# Reshaping a nanobody against a DUF1659 domain-containing protein

The surface this nanobody covers on its target, a DUF1659 domain-containing protein, consists of one face of a helix and the strands and loops beside it. It mixes hydrophobic side chains with charged and polar ones.

Target sequence: MNFELAEQSIQYTFGNKRYTNGLKSRMIKNVKKGAAADDLKKVGQAIAGLQEDSLDDVILVQKQRVIEAAE

Starting nanobody: QVQLQESGGGLVQPGGSLRLSCAASGFTYNDFVIGWVRQAPGEGREWVSAIAPSTGLLYYADSVKGRFTIARDNVKNTLYLLMDSLKSDDTAVYYCARQDLSDSSNPGGFSYWGQGTQVTVSS

The two are predicted to dock like this:
Amino acid sequence: MNFELAEQSIQYTFGNKRYTNGLKSRMIKNVKKGAAADDLKKVGQAIAGLQEDSLDDVILVQKQRVIEAAE
Amino acid sequence: QVQLQESGGGLVQPGGSLRLSCAASGFTYNDFVIGWVRQAPGEGREWVSAIAPSTGLLYYADSVKGRFTIARDNVKNTLYLLMDSLKSDDTAVYYCARQDLSDSSNPGGFSYWGQGTQVTVSS
Repeated sequence: MNFELAEQSIQYTFGNKRYTNGLKSRMIKNVKKGAAADDLKKVGQAIAGLQEDSLDDVILVQKQRVIEAAE
Repeated sequence: QVQLQESGGGLVQPGGSLRLSCAASGFTYNDFVIGWVRQAPGEGREWVSAIAPSTGLLYYADSVKGRFTIARDNVKNTLYLLMDSLKSDDTAVYYCARQDLSDSSNPGGFSYWGQGTQVTVSS
């Protein structure tokens, strides 16, 4: 029995006083297999920069399927 | 040299549609975050949508989700923003912008911008 990555998403948490409780989270689906954590953080930093927010957290969320052993 | 040129703006009635284009040269879209930013008169810039091909990410601001679609044509090296169900609040200059990957003091910034294209939604 093995695990196989079925899908993954990234959750960015942005910080700014204008948000309720100072934070706003966004979930973005369909992250490519093998996407590097450094690249995912750089994307989050780019989005935060345009919104004049801080980037407070980056969480990779994965769903893995239990499968038969692969060849 | 990196160059970005927007086109496709115009005057439309509420509920109308437009397709914006961003012609790019001097880089390959696969290597960078690139997207659409808008600025209404007297307001700050607002992130509209972006694509990060290396990670597969597509991002939309909540204000446009379900109405706008970002797309790219790698052969023409062109980024598109398909805008449907336009509202008066969508009136702005729309810019195409590319991520700056330098290791300077602004690592999440966008330093490459087009000239902008005006979108006006008025009844």

Numbering runs sequentially along each chain, with no antibody scheme. The target's helix presents D39, L40, K42, V43, A46, I47 and L50, its strands add I10, Y12, R26 and I28, and a loop supplies K32 and A35. The nanobody meets them with its three CDR loops and part of its framework.

All structures and binding effects described here come from a structure prediction model, not from laboratory measurement. Each mutant is made from the best design so far and compared with it.

## T55N/Y59N

In CDR2, T55 packs against target A35, D39 and L40 and shares a backbone hydrogen bond with target K32. Binder Y59 hydrogen-bonds to target R26 and Q51 and lies against R26, I28 and I47. What if both become asparagine?

The modelled interaction gets weaker, so the starting design stays. The mutant cannot be placed reliably on the target. Both replacements give up nonpolar surface, and either could be responsible.

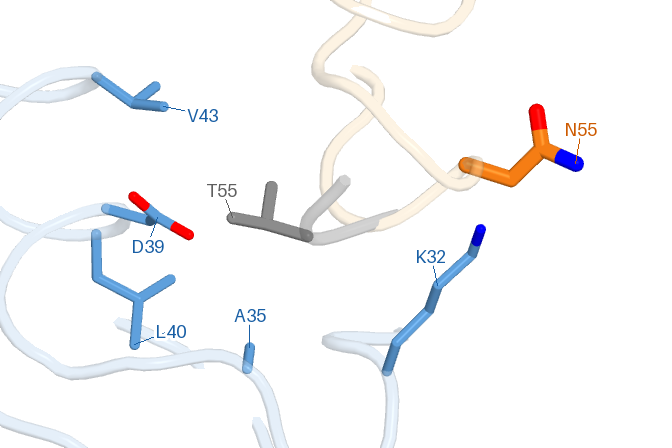
T55N overlaid on the earlier pose near target K32, A35, D39 and L40, with the old side chain gray, the new one orange and the target's residues blue. Only one of the repeated predictions is pictured each time, with dashes for its possible hydrogen bonds; the discussion ignores those that don't recur across predictions.

## V33L

V33 in CDR1 rests on V43 of the target helix. How does leucine, one carbon larger, fare there?

Predicted affinity is higher, and V33L is carried forward. L33 only grazes target A46, so the contacts do not readily explain the gain, though a longer hydrophobic side chain may suit this nonpolar face.

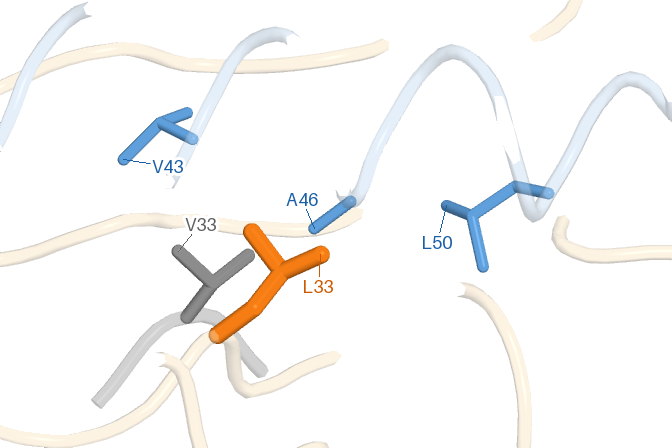
V33L beside target V43, A46 and L50.

## G56E

G56 in CDR2 just brushes target N30 and K32. What does an acidic side chain do here?

Predicted affinity is about the same, and glycine stays. E56 packs against target K32 without forming a salt bridge, and contact with a flexible lysine may be worth little.

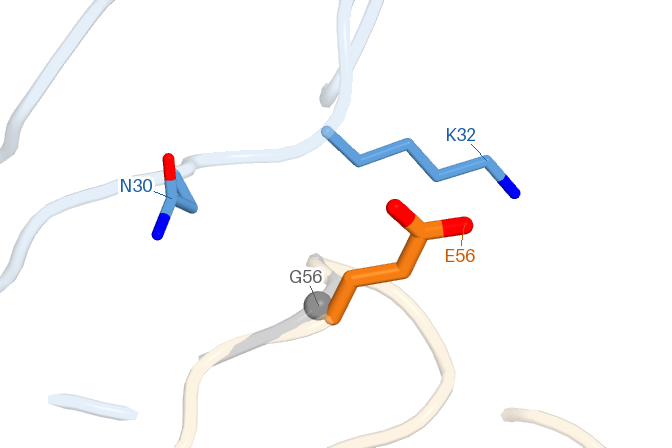
G56E next to target N30 and K32.

## T55L/Y59Q

T55 still sits against target K32, A35, D39 and L40, while binder Y59 now leans on target R26 and I47. What happens with leucine and glutamine in their places?

This mutant has lower predicted affinity and is dropped. Its binding position is uncertain. Leucine may be too large, or the tyrosine ring may be missed.

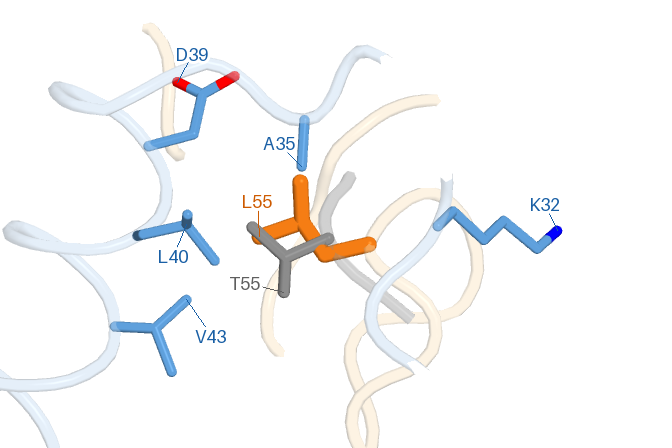
T55L among target K32, A35, D39 and L40.

## A52M/G108I

A52 in CDR2 touches target V43, and G108 in CDR3 skims target A46, G49 and L50. What comes of giving both larger hydrophobic side chains?

The modelled interaction gets much weaker, and neither is kept. No dependable complex emerges. One or both small residues may sit where there is little room to grow.

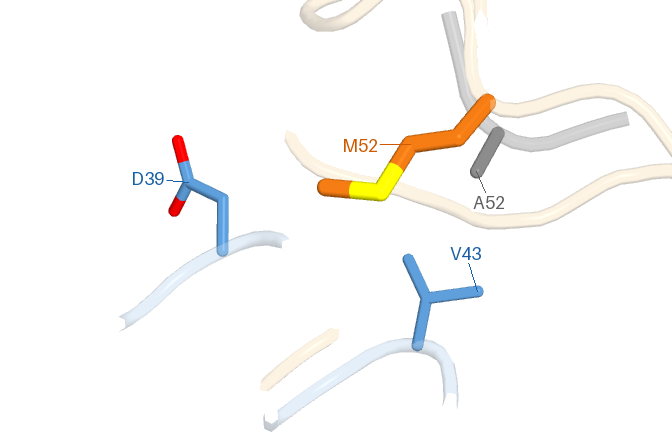
A52M near target D39 and V43.

## G56W/Y59N

G56 lies lightly against target N30 and K32, and binder Y59 contacts target R26 and I47. Suppose the first gains an aromatic side chain and the second loses one?

Predicted affinity is lower, so the pair is discarded. With no trustworthy pose, the cost of losing tyrosine cannot be separated from any crowding by tryptophan.

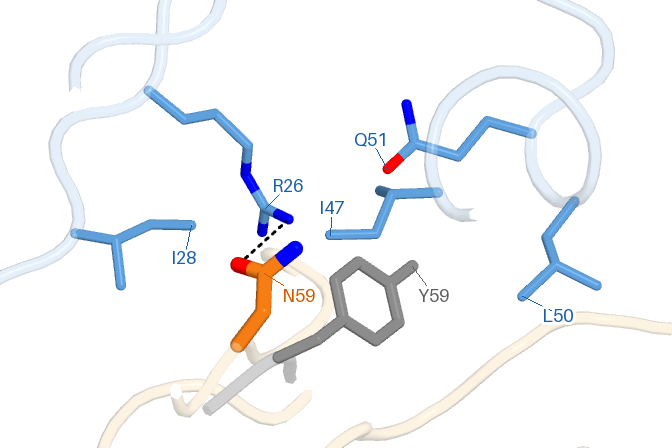
Y59N with target R26, I28, I47 and Q51.

## A52W/P107Q

A52 faces target V43, while P107 in CDR3 makes glancing contact with target Q45. How do tryptophan and glutamine compare?

They give a far weaker modelled interaction and are left behind. The prediction settles on no clear arrangement. A bulky residue at 52 could hold CDR2 off the helix, although removing proline could also alter CDR3.

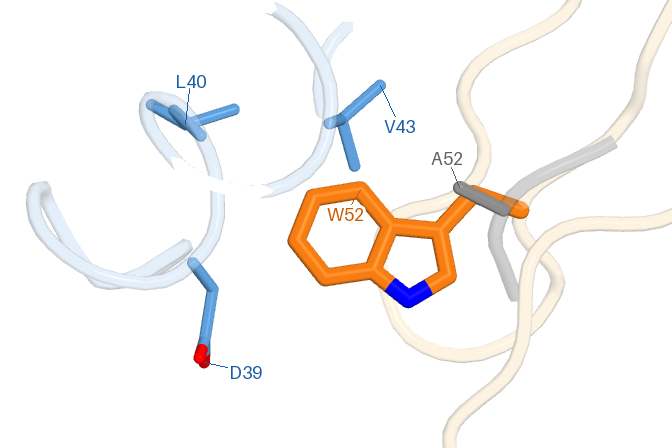
A52W beside target D39, L40 and V43.

## Q99V/S104T

Q99 originally hydrogen-bonds to the backbone of target K42, but in the best design so far neither it nor binder S104 has a steady partner. What if these CDR3 residues become valine and threonine?

The modelled interaction gets stronger, and both replacements are kept. V99 packs against target A46, while T104 has no lasting contact. Binder L33 now rests on target A46 and I47, and framework R45 hydrogen-bonds to the backbone of target L50, though binder Y59 leaves target I47. Better packing along the helix is a plausible cause, but neither replacement is tested alone.

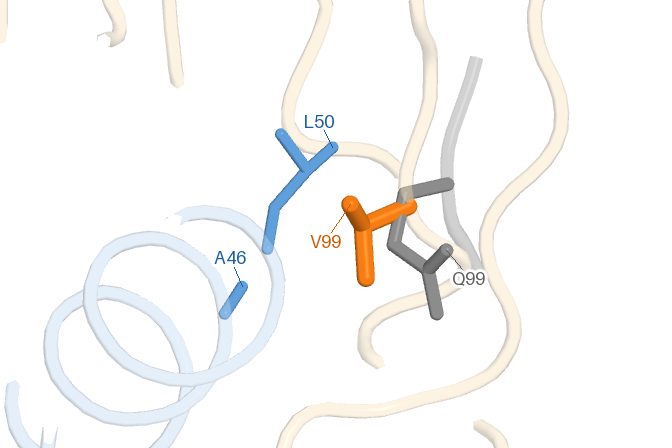
Q99V near target A46 and L50.

## Y59D

Y59 now lies across target R26 and I28. What does aspartate, opposite in charge to that arginine, do in its place?

Predicted affinity is lower, and tyrosine stays. D59 does form a salt bridge with target R26 and still touches I28. However, framework R45 stops packing against target L50, and framework W47 loses hydrogen bonds to target I47 and Q51. The ring probably helps seat the neighboring framework in a way that a charge pair cannot.

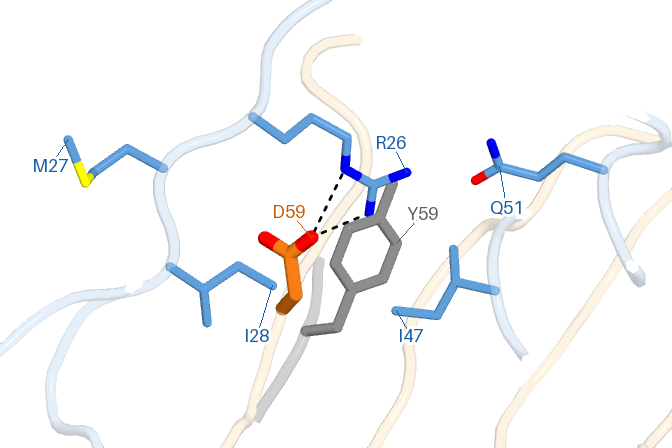
Y59D with target R26, I28, I47 and Q51.

## Y59N/G108K

With Y59 on target R26 and I28, and binder G108 grazing target Q45 and A46, what follows from asparagine and lysine?

The result is a weaker modelled interaction, and the mutant is set aside. N59 retains only target I28. K108 reaches target Q45, G49 and the backbone of D53, and framework R45 and W47 gain contacts with target R18 and R26, respectively. Yet binder L33 loses target A46, and binder R45 loses target L50. The new contacts apparently fail to repay those given up.

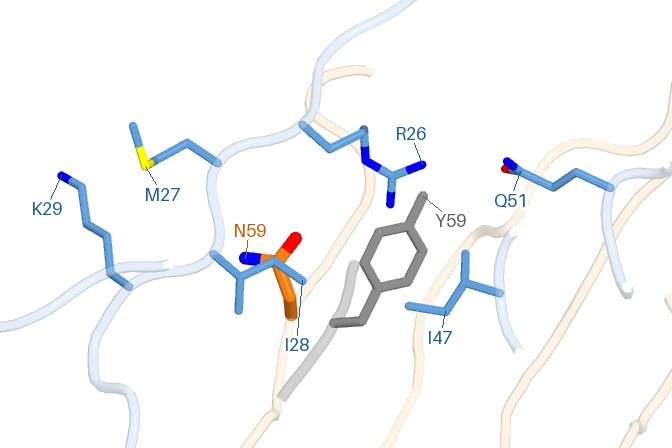
Y59N beside target R26, I28, K29 and I47.

## G56Y/L101E

G56 is at the fringe of target N30 and K32, and L101 in CDR3 lightly touches target K42, V43 and A46. How does the design respond to tyrosine and glutamate?

Predicted affinity is much lower, and neither is retained. No reliable pose is found. Glutamate may bring a charge too near the nonpolar helix face, or tyrosine may disturb CDR2.

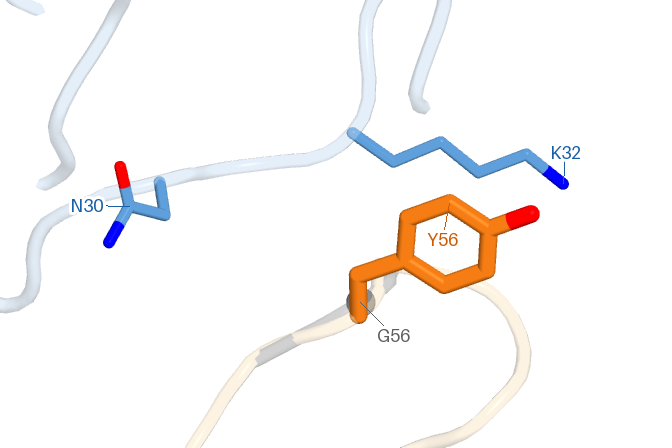
G56Y next to target N30 and K32.

## T55D/Y59E

T55 contacts target K32, A35, D39 and L40, and binder Y59 covers target R26 and I28. What if both turn acidic?

The modelled interaction becomes far weaker, so both stay as they are. The mutant has no well-defined placement. Repulsion between binder D55 and target D39 could add to the cost of losing the ring.

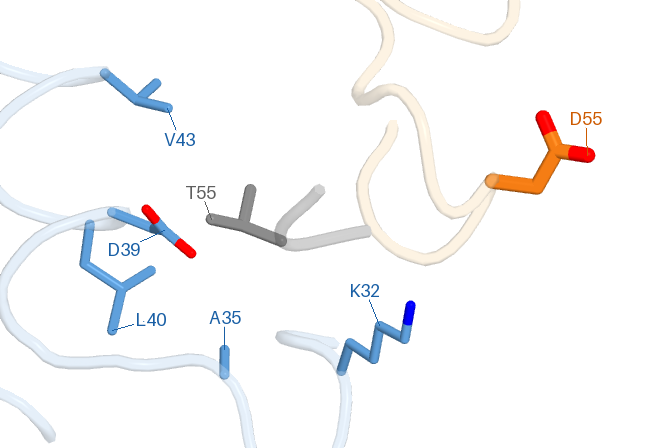
T55D overlaid on the earlier pose, near target K32, A35, D39 and L40.

## S54K/T55V

S54 in CDR2 only brushes target K32 and D39, while its neighbor T55 bonds to the K32 backbone and nestles against target A35, D39 and L40. What do lysine and valine bring?

Predicted affinity is higher, and this becomes the best design so far. K54 forms a salt bridge with target D39, though it also approaches the like charge of target K42. V55, shaped much like threonine, preserves the old contacts, and the backbone of binder L101 gains a hydrogen bond to target K42. The charge pair, the more hydrophobic residue at 55, or both may account for the gain.

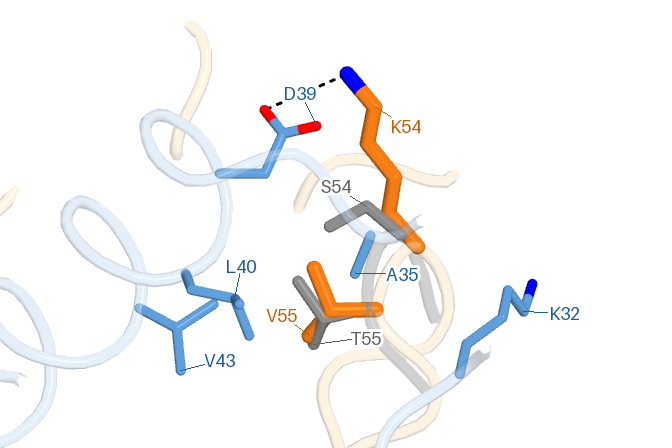
S54K/T55V with target K32, A35, D39 and L40.

## F110S

F110 in CDR3 packs against target A46 and L50 in the starting design, but by now has no steady contact. Does exchanging it for serine matter?

The modelled interaction is essentially unchanged, and phenylalanine stays. Serine finds no partner either, which suggests that this position now contributes little.

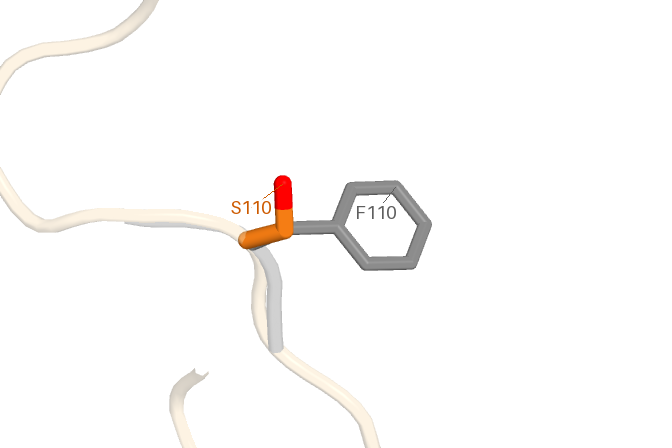
F110S, with no target residue close enough to draw.

## P53V

P53 in CDR2 makes only slight contact with target K32. What happens when valine replaces its rigid ring?

Predicted affinity holds about level, so proline remains. V53 has no steady contact. Binder D31 loses a salt bridge with target K42, but two like-charge pairings also disappear: binder D31 with target D39, and binder K54 with target K42. These changes may cancel out.

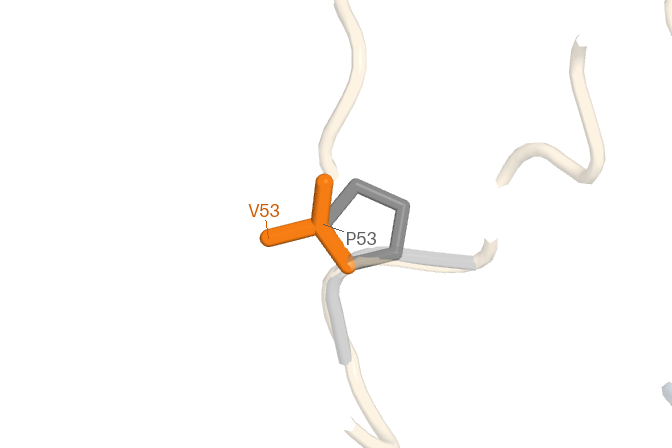
P53V, with no target residue within drawing range.

## L57F

L57 in CDR2 sits among target Y12, I28 and V43, where the strands meet the helix. How does phenylalanine do in this hydrophobic spot?

The modelled interaction gets weaker, and the replacement is dropped. F57 keeps those partners and adds target I47, so contacts alone do not explain the loss. A broad, flat ring may fit the space less comfortably.

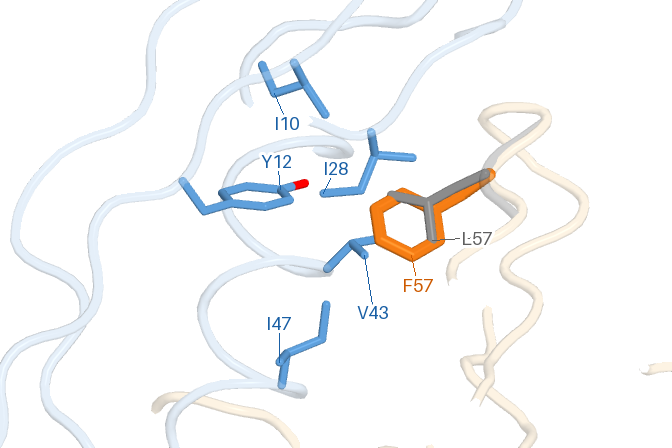
L57F among target I10, Y12, I28, V43 and I47.

## L57I/P107V

What if L57, still against target Y12, I28 and V43, becomes isoleucine, while binder P107, just reaching target Q45, becomes valine?

This pair gives higher predicted affinity and is carried forward. I57 has the same partners as leucine, and V107 packs against target Q45. Binder L101 also settles onto target K42, while binder K54 is no longer close to that like charge. A better fit at 57 or closer CDR3 packing could be behind the improvement.

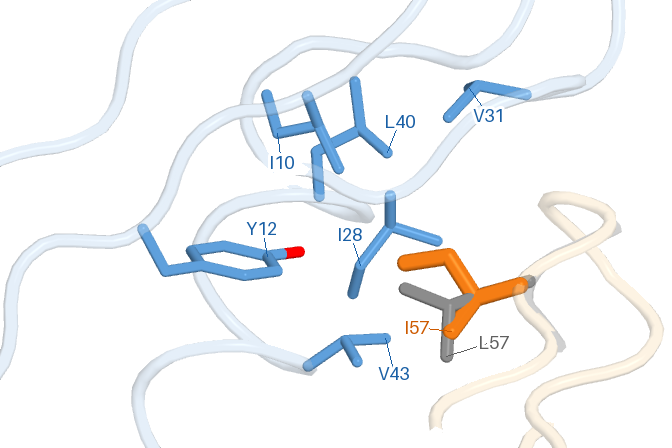
L57I among target Y12, I28, V31, L40 and V43.

## I57M/G108T

I57 contacts target Y12, I28 and V43, and binder G108 skims target Q45 and A46. Where do methionine and threonine take the design?

Predicted affinity is lower, and neither is adopted. M57 keeps the same partners, while T108 has no steady one. Binder T104 gains target K42, but binder V107 loses target Q45. Flexible methionine may pack less snugly, or losing glycine may reshape CDR3.

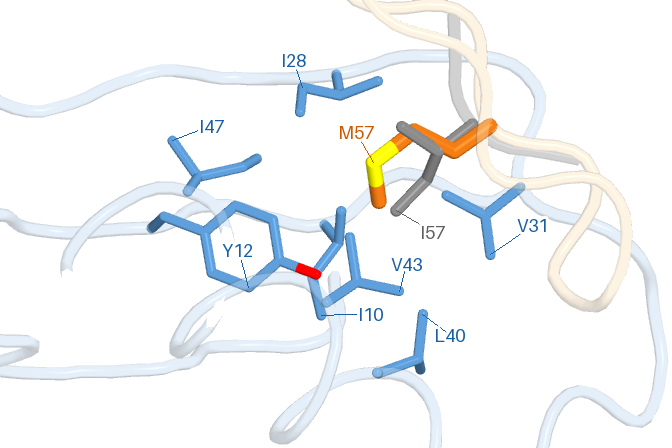
I57M near target Y12, I28, V43 and I47.

## A52V/Y59A

A52 rests on target V43, and binder Y59 on target R26 and I28. What results from enlarging the first and trimming the second?

The modelled interaction is much weaker, and the mutant is discarded. V52 still touches target V43, but A59 holds only target I28. Binder L33 loses target A46, and framework W47 loses its hydrogen bond to target I47, although binder A97 gains target L50. Extra bulk, the missing ring or both may shift the nanobody on the helix.

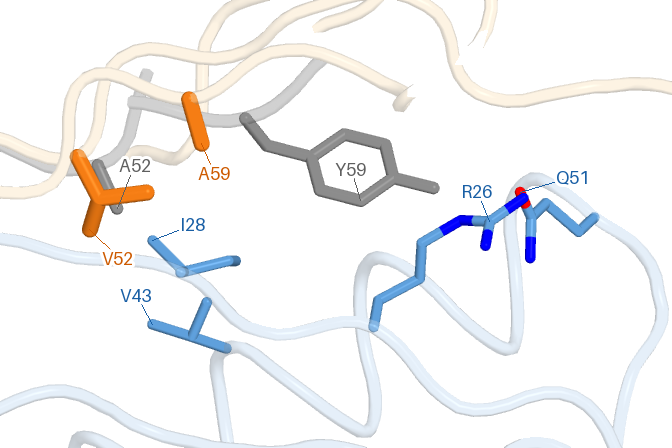
A52V/Y59A with target R26, I28, V43 and Q51.

## V33L/S54K/T55V/L57I/Q99V/S104T/P107V

The best design overall is the one reached with L57I/P107V. It carries these seven replacements, has far higher predicted affinity than the start, and forms a confidently modelled interface.

Final nanobody: QVQLQESGGGLVQPGGSLRLSCAASGFTYNDFLIGWVRQAPGEGREWVSAIAPKVGILYYADSVKGRFTIARDNVKNTLYLLMDSLKSDDTAVYYCARVDLSDTSNVGGFSYWGQGTQVTVSS

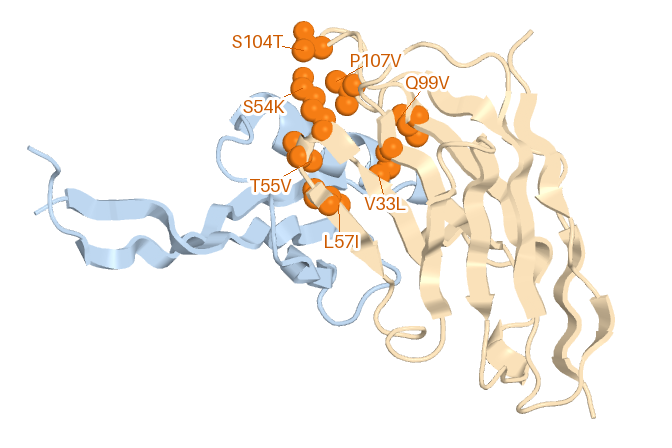
The final complex, with the target pale blue, the binder pale orange and side chains that differ from the start as orange spheres.

What does this target want from a binder?

The predictions favor moderately sized, branched hydrophobic side chains along the helix and its border with the strands. Binder L33 and V99 cover target A46, and binder L101 and V107 meet target K42 and Q45. In CDR2, V55 packs against target A35, D39 and L40 while bonding to the K32 backbone, and I57 lies among target Y12, I28 and V43. Of the retained replacements, only V33L is tested alone.

Around this core, the favored design keeps an aromatic Y59 over target R26 and I28, and framework W47 and W113 against target L50. Complementary charges line the rim, where binder K54, D31, D62 and R45 pair with target D39, K42, R26 and E52, respectively.

The predictions argue against replacing binder Y59, even to gain a salt bridge, and against phenylalanine at 57. Every mutant that enlarges binder A52 or G108, puts an aromatic ring at 56, or places an acid at 55 or 101 also has lower predicted affinity, although each carries a second replacement. On this surface, an added contact seems to count for less than preserving the fit of the surrounding interface.